Biochemist: The target is 40S ribosomal protein S7 from Chromadorea: MADTAKIIKPGGKAPDDLEKQVSSALADLEATSDIKAQLRELFFVGAKEVEIANKKSILIYVPVPQLKQYQKVQARLVRELEKKFSGKHVVFIARRRILPKPKRGKNRKPEKQKRPRR

The starting antibody Fv, numbered sequentially along each chain, is: VH: QVQLVQSGGGVVQPRRSLRLSCAASGFTFSNYAMHWVRQAPGKGLEWVAVIWGDGRRKYYADSVKGRFTVSRDNSKNTLYLQMNSLRAEDTSVYYCARGQRKYDDEYGFIWQLDTWGQGTLVTVSS VL: QPVLTQPPSASGSPGQRVTISCSGSSSSDDWFSVNWYQQLPGTAPKLLIYSNNNRPSGVPDRFSGSKSGTSASLAISGLQSEDEAVYYCAASGSTSPSILVFGGGTKLTVL

Computed backbone of the complex, before any changes:
């Protein structure tokens, strides 16, 4: 019962039942598919079910640093997970990062303009 | 009280094998990933391997892939490192450590090694 | 995997503040959080700081950590003779988050 192998919750919180089901589904896909190597180091950080316009969807939150790796396999993952969670749409969402606050105002180095801000 | 007690070290010739043991107590062993970390004499720490709580997922440093196998017996609360095809450069003190995998929204992935065994010396010499 | 670079040694007198640096060779994608470990002479390492700046229970508040960009720092204020040890930083890369790397270690001498 290694149903938490693919999830890492921020703050060390325990996964809920949906998150365990998603983790198990990703672990099974990794074990049985030809994309094992691409999936072996991928993790997700949360999942929740939502209903939008009377359609149920599972939102799977991924770490921003792994977004490029997920994009390479996303279509395959969506297709396979929608088979396992029949009747529900599966959507991968990158978790948003807020960069560390700059130091007290007018310090030029910490506010380098090429760095995005929110 | 969380405790990791190690055994199985010694002197061994190159190309031979050795198995290290790490006995755990004071916590639910199967809930934790376990790590091996080694330290060559007079040198720094080198991460060697991790095995996850259920014993299914295993990862290795490139320096030991194909030669070392990490395993665990959750019914005996014991972690193992099977070291095959030993080389002189494998000479080290080997530590076991209890790990927690963390993800921080601001800073990403980390492994915490929050409890360490006392270390076991392995000497590989002719 | 990132390479973590530490100075091989550092020193200070009792009561002073000392910092130990840990510089990653990786981009922001490869280095996210740093832990620090203290290894007293003849003993196993001990977790000192986790997630850049958090202290486990039992670690005195004169130990603190910080991170700015790709550089992390361990600060020890009110330096005491028992702080003489080797200090290691450690991290995981984002492309291979299941593995761990250590810095080379900094031997701190209390003068």
């Amino acid at each position: 019962m290694a149903d938490t192998a693919k999830i890492i919750k921020p703050g060390g919180k325990a996964p809920d039942d949906l998150e365990k089901q998603v983790s198990s589904a990703l672990a099974d896909l990794e074990a049985t598919s030809d994309i094992k190597a691409q999936l072996r180091e991928l993790f997700f950080v949360g999942a929740k079910e939502v209903e939008i316009a009377n359609k149920k969807s599972i939102l799977i939150y991924v770490p921003v640093p792994q977004l490029k790796q997920y994009q390479k396999v996303q279509a395959r993952l969506v297709r396979e997970l929608e088979k396992k969670f029949s009747g529900k749409h599966v959507v991968f969402i990158a978790r948003r990062r807020i960069l560390p606050k700059p130091k007290r105002g007018k310090n030029r180095k910490p506010e380098k303009q090429k760095r995005p801000r929110r | 009280q969380v405790q990791l007690v190690q055994s199985g070290g010694g002197v061994v010739q190159p190309r031979r094998s050795l198995r290290l043991s790490c006995a755990a107590s004071g916590f639910t062993f199967s809930n934790y990933a376990m790590h091996w970390v080694r330290q060559a004499p007079g040198k720094g720490l080198e991460w060697v391997a991790v095995i996850w709580g259920d014993g299914r997922r295993k990862y290795y440093a490139d320096s030991v892939k194909g030669r070392f196998t990490v395993s665990r017996d959750n019914s005996k609360n014991t972690l193992y490192l099977q070291m095959n095809s030993l080389r002189a450069e494998d000479t080290s003190v080997y530590y076991c450590a209890r790990g927690q995998r963390k993800y921080d929204d601001e800073y990403g992935f980390i492994w915490q090694l929050d409890t360490w065994g006392q270390g076991t010396l392995v000497t590989v010499s002719s | 995997q990132p390479v973590l670079t530490q100075p091989p040694s550092a020193s200070g007198s009792p009561g002073q503040r000392v910092t130990i640096s840990c510089s990653g060779s990786s981009s922001s994608d490869d280095w996210f959080s740093v832990n620090w470990y203290q290894q007293l002479p003849g003993t196993a390492p001990k977790l000192l700081i986790y997630s850049n700046n958090n202290r486990p229970s039992g670690v005195p508040d004169r130990f603190s950590g910080s991170k700015s960009g790709t550089s992390a720092s361990l600060a020890i204020s009110g330096l005491q003779s028992e702080d003489e040890a080797v200090y290691y930083c450690a991290a995981s890369g984002s492309t291979s988050p299941s593995i761990l790397v250590f810095g080379g270690g900094t031997k701190l001498t209390v003068l």

Where does it sit?

Structural biologist: Heavy CDR3 covers a hydrophobic patch formed by target Ile8, Pro10, Phe43, Val45 and Pro63. Heavy CDR2 and light CDR3 meet target Arg40 and Glu41, and light CDR3 also reaches target Pro65 and Gln66. All structures and binding outcomes here are computed, and none has been measured.

Biochemist: What does changing light phenylalanine 32 to serine do?

Structural biologist: It is predicted to destabilize the complex. Neither side chain makes steady contact from this CDR1 position, so direct contacts don't explain the loss. The starting design remains the baseline.

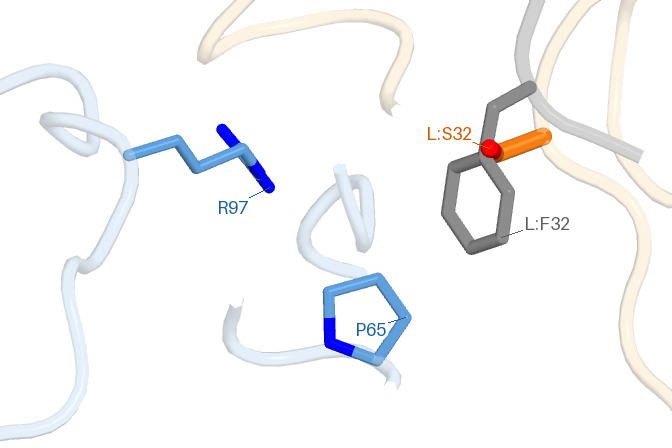
Light phenylalanine 32 to serine near target Pro65 and Arg97, with the old side chain gray, the new one orange and target residues blue. The close-ups each come from a single predicted structure, whose polar contacts are dashed; only those that persist from model to model count as bonds in the text.

Biochemist: And heavy tyrosine 107 to asparagine with light serine 96 to arginine?

Structural biologist: Predicted affinity rises, making this the baseline. Light Arg96 packs against target Glu41, which serine only grazed, and their opposite charges may help. Heavy 107 has no steady contact before or after, and this pairing alone can't assign credit.

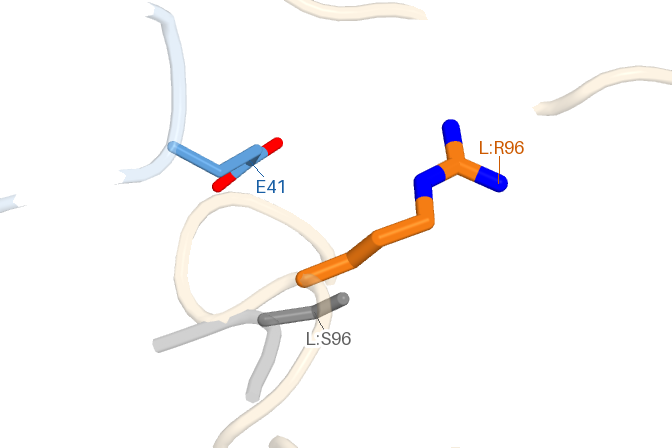
Light serine 96 to arginine beside target Glu41.

Biochemist: What about heavy tyrosine 103 to isoleucine?

Structural biologist: This is predicted to bind more tightly and becomes the baseline. Isoleucine keeps tyrosine's contacts with target Ile8, Pro10, Val45 and Pro63. The pose shifts, and heavy Asn107 now meets target Pro65 and hydrogen-bonds to the backbone of target Arg95. The smaller hydrophobic side chain may let the loop settle better.

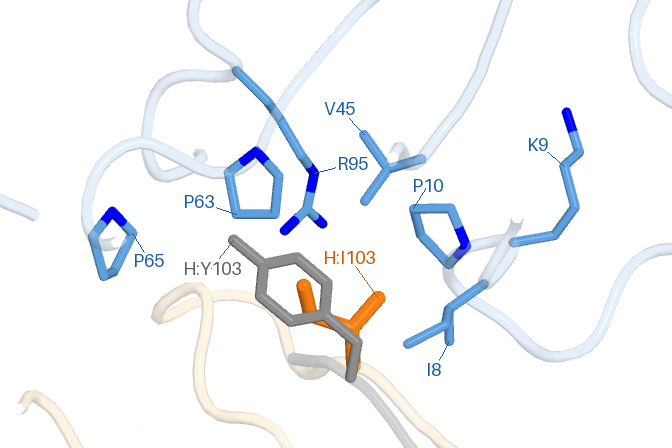
Heavy tyrosine 103 to isoleucine among target Ile8, Pro10, Val45 and Pro63.

Biochemist: Suppose we change light arginine 96 back to serine?

Structural biologist: The design scores far below the baseline. Serine hardly reaches target Glu41. This isolates one half of the earlier pair and shows that the arginine matters in the predictions.

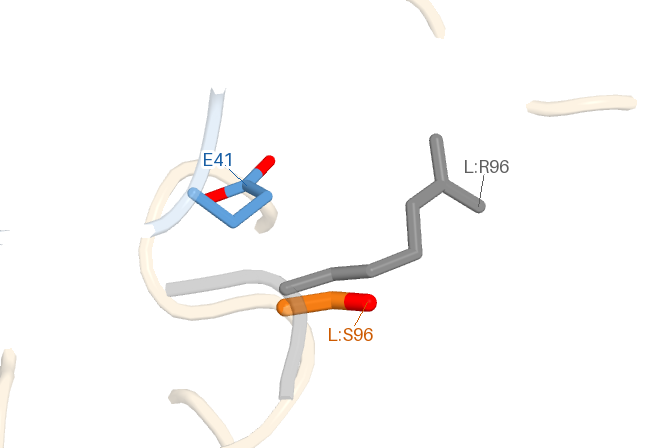
Light arginine 96 to serine beside target Glu41.

Biochemist: How does light serine 98 to arginine fare?

Structural biologist: It is expected to be a weaker binder. Arginine gains packing and a salt bridge to target Glu41, but gives up serine's hydrogen bonds to that residue and approaches the positive target Arg40. Those costs plausibly outweigh the gains.

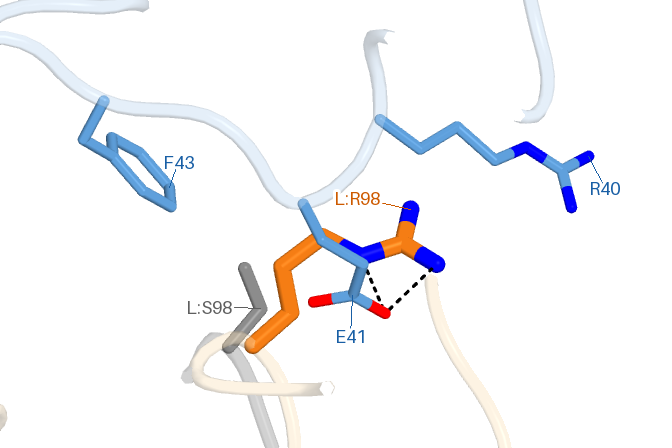
Light serine 98 to arginine with target Arg40, Glu41 and Phe43.

Biochemist: Take heavy lysine 102 to arginine with heavy phenylalanine 109 to serine.

Structural biologist: Predicted affinity falls sharply. Either residue at heavy 102 merely brushes the target. Heavy Phe109 lies against target Ile8, Phe43, Pro63 and Gln66, whereas serine keeps only Phe43, and the pose shifts. Losing the ring is the likelier cause, though the changes aren't separated.

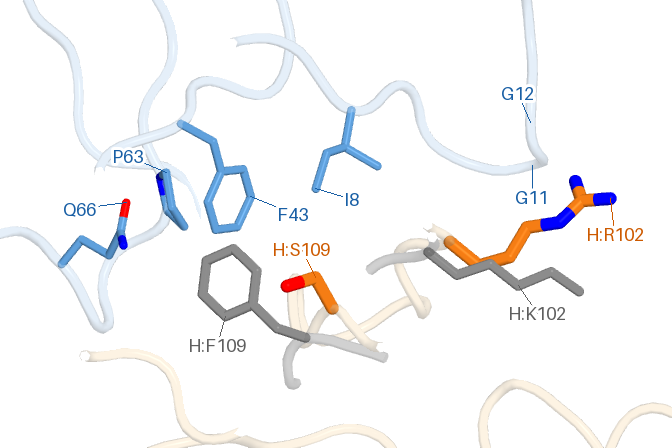
Heavy lysine 102 to arginine and phenylalanine 109 to serine near target Ile8, Phe43, Pro63 and Gln66.

Biochemist: What happens with heavy aspartate 105 to tryptophan?

Structural biologist: It is predicted to bind far more weakly. The baseline's aspartate makes little contact, while tryptophan presses against target Pro10, Val45 and Arg95 through Arg97. But the pose moves, heavy Ile103 leaves target Val45, and heavy Asn107 leaves target Pro65. The added bulk seems to displace useful neighbors.

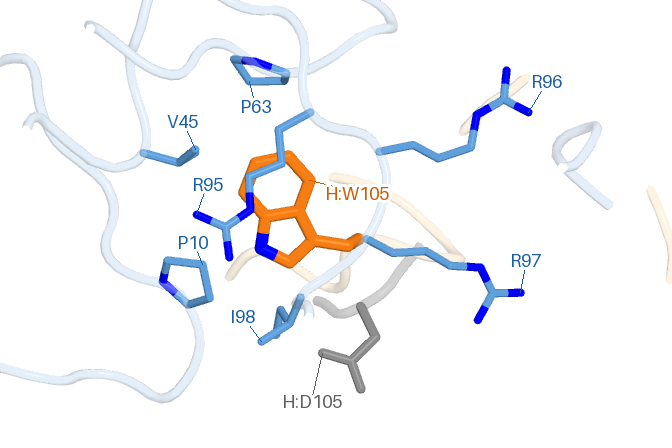
Heavy aspartate 105 to tryptophan with target Pro10, Val45, Arg95, Arg96 and Arg97.

Biochemist: And heavy arginine 101 to isoleucine with heavy phenylalanine 109 to valine?

Structural biologist: Together they are predicted to destabilize the complex greatly. Isoleucine keeps arginine's contact with target Ile8 and adds target Phe43. Valine, hydrophobic but small, loses the ring's broad coverage and only skims target Ile8. Either change could be responsible.

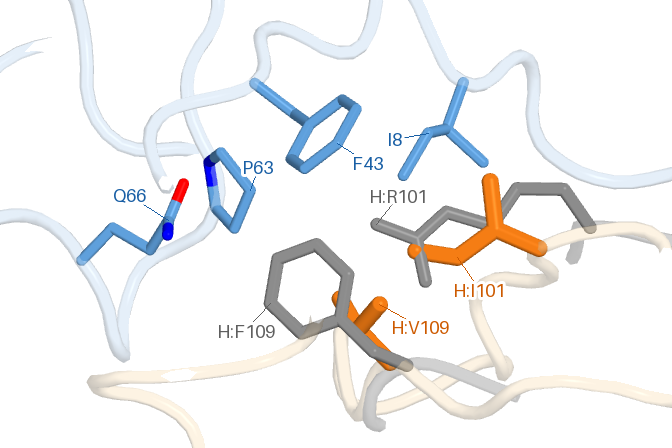
Heavy arginine 101 to isoleucine and phenylalanine 109 to valine with target Ile8, Phe43, Pro63 and Gln66.

Biochemist: Then heavy arginine 101 to isoleucine alone?

Structural biologist: That scores far below the baseline too, so the preceding loss can't be pinned on valine. Contact with target Ile8 survives, but the pose shifts and heavy Glu106 loses its salt bridge to target Arg97. Arginine may help hold the loop in position.

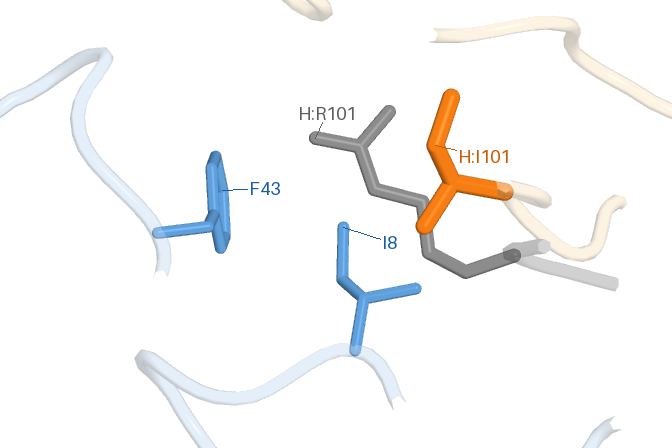
Heavy arginine 101 to isoleucine near target Ile8 and Phe43.

Biochemist: What of heavy arginine 57 to glutamate with heavy isoleucine 103 to alanine?

Structural biologist: A much weaker binder is expected. Heavy Arg57, in CDR2, forms a salt bridge with target Glu30, and glutamate puts like charges together there instead. Alanine gains a backbone hydrogen bond with target Lys9 but no longer reaches target Val45 or Pro63. The pose shifts, and both changes could contribute.

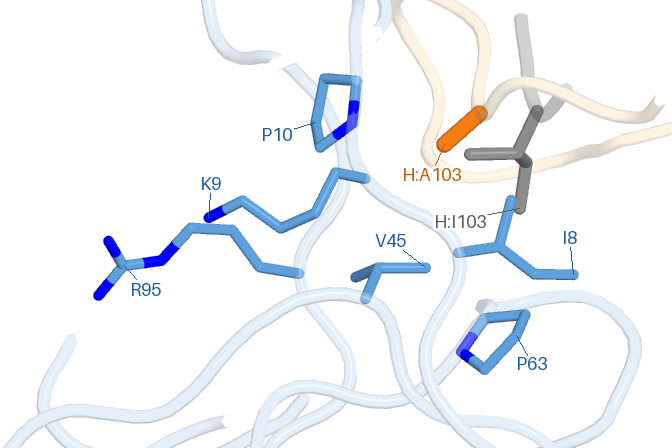
Heavy isoleucine 103 to alanine among target Ile8, Lys9, Pro10, Val45 and Pro63.

Biochemist: How about light arginine 96 to tyrosine?

Structural biologist: Predicted affinity falls. Tyrosine still lies against target Glu41 but carries no charge, so packing alone appears insufficient. Heavy Glu106 also loses its salt bridge to target Arg97.

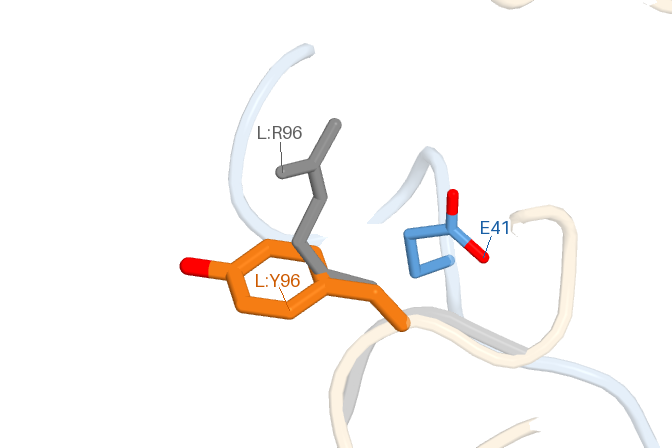
Light arginine 96 to tyrosine beside target Glu41.

Biochemist: And heavy aspartate 105 to tyrosine with light serine 94 to phenylalanine?

Structural biologist: The pair is predicted to bind much more weakly, in a different pose. Light Phe94 retains serine's contacts with target Pro65 and Gln66 and spreads onto target Ile8, Phe43 and Pro63. Heavy Tyr105 lands elsewhere, around target Ile7 and Pro15. The rings may not fit the original arrangement, but neither can be blamed individually.

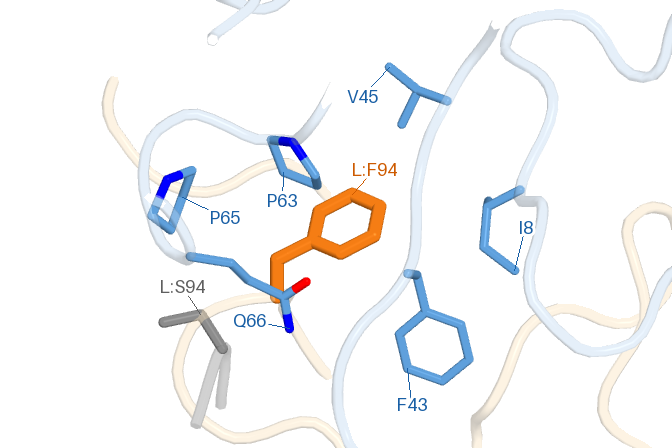
Light serine 94 to phenylalanine with target Ile8, Phe43, Pro63, Pro65 and Gln66.

Biochemist: What does light arginine 96 to lysine give?

Structural biologist: Predicted affinity is about unchanged, and the baseline keeps arginine. Lysine likewise rests against target Glu41. Taken with serine and tyrosine, this suggests the position prefers a long, positive side chain.

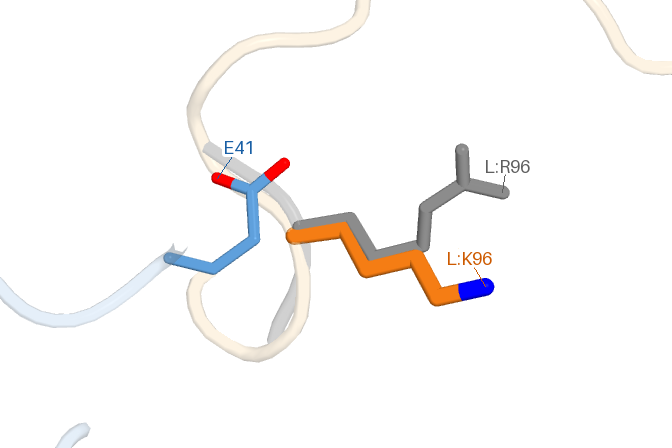
Light arginine 96 to lysine beside target Glu41.

Biochemist: Consider heavy aspartate 54 to serine with light proline 97 to leucine.

Structural biologist: The design scores far below the baseline, and no reliable pose emerges. In the baseline, heavy Asp54 has no steady contact, while light Pro97 sits against target Glu41 and Phe43. That makes losing proline the suspect, but there are no trustworthy new contacts to compare.

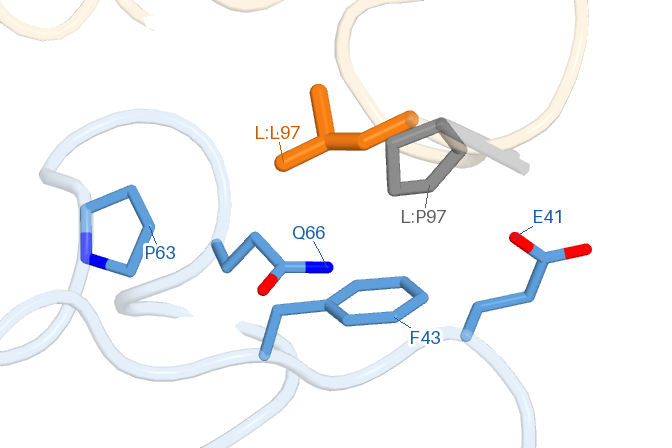
Light proline 97 to leucine near target Glu41 and Phe43.

Biochemist: And light proline 97 to asparagine?

Structural biologist: Predicted affinity drops steeply. Asparagine hydrogen-bonds to target Glu41 and still meets target Phe43, yet light Arg96 loses its packing on that glutamate. Proline's rigid backbone may position its neighbor, which would also fit the leucine design.

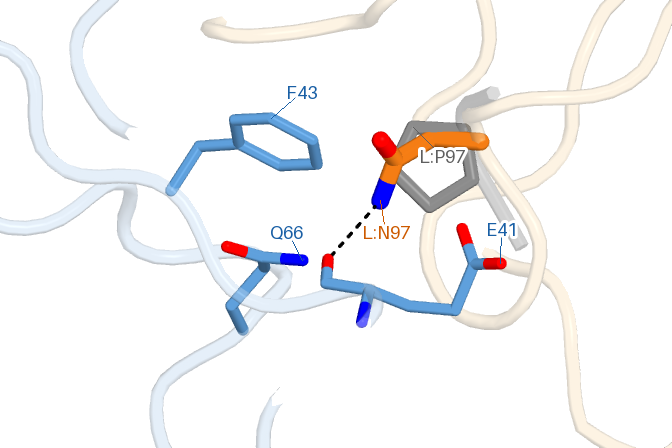
Light proline 97 to asparagine with target Glu41 and Phe43.

Biochemist: What about heavy aspartate 105 to glutamate?

Structural biologist: It is expected to be a far weaker binder. The longer acid forms a salt bridge with target Arg97, but heavy Glu106 loses its own, so the bridge simply changes hands. That doesn't readily explain so large a loss, although every replacement tried here is bigger than aspartate.

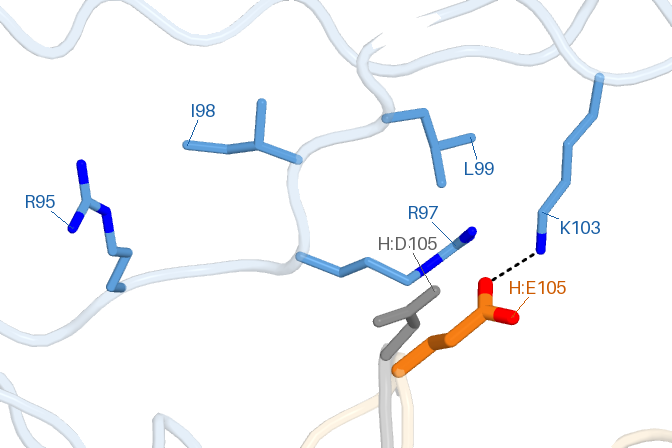
Heavy aspartate 105 to glutamate with target Arg95, Arg97 and Ile98.

Biochemist: Which design comes out best overall?

Structural biologist: The one carrying heavy tyrosine 103 to isoleucine, heavy tyrosine 107 to asparagine and light serine 96 to arginine. It is predicted to bind far more tightly than the start, with a confidently modelled interface: VH: QVQLVQSGGGVVQPRRSLRLSCAASGFTFSNYAMHWVRQAPGKGLEWVAVIWGDGRRKYYADSVKGRFTVSRDNSKNTLYLQMNSLRAEDTSVYYCARGQRKIDDENGFIWQLDTWGQGTLVTVSS VL: QPVLTQPPSASGSPGQRVTISCSGSSSSDDWFSVNWYQQLPGTAPKLLIYSNNNRPSGVPDRFSGSKSGTSASLAISGLQSEDEAVYYCAASGSTRPSILVFGGGTKLTVL

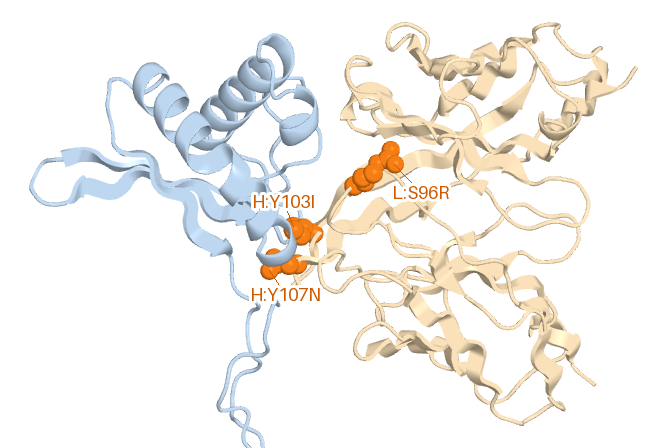
The whole final complex, with the target pale blue, the binder pale orange and side chains that differ from the start as orange spheres.

Biochemist: So what does this target want from a binder?

Structural biologist: The predictions favor well-fitted hydrophobic cover for the patch around target Ile8, Phe43 and Pro63: isoleucine at heavy 103 and probably the ring of heavy Phe109, with arginine kept at heavy 101. At target Glu41 they favor arginine or lysine at light 96, proline at light 97 and a small, hydrogen-bonding serine at light 98.

Around these, the best model has heavy Trp52 on target Phe43, heavy Tyr59 against target Arg40 and Glu41, and salt bridges from heavy Arg57 to target Glu30 and heavy Glu106 to target Arg97. Heavy Asn107 hydrogen-bonds to target Arg95, though its own contribution is never isolated.

The predictions argue against enlarging heavy Asp105, putting arginine at light 98 beside target Arg40, or trimming light Phe32 to serine. They also warn against adding contacts that cost neighboring residues their own.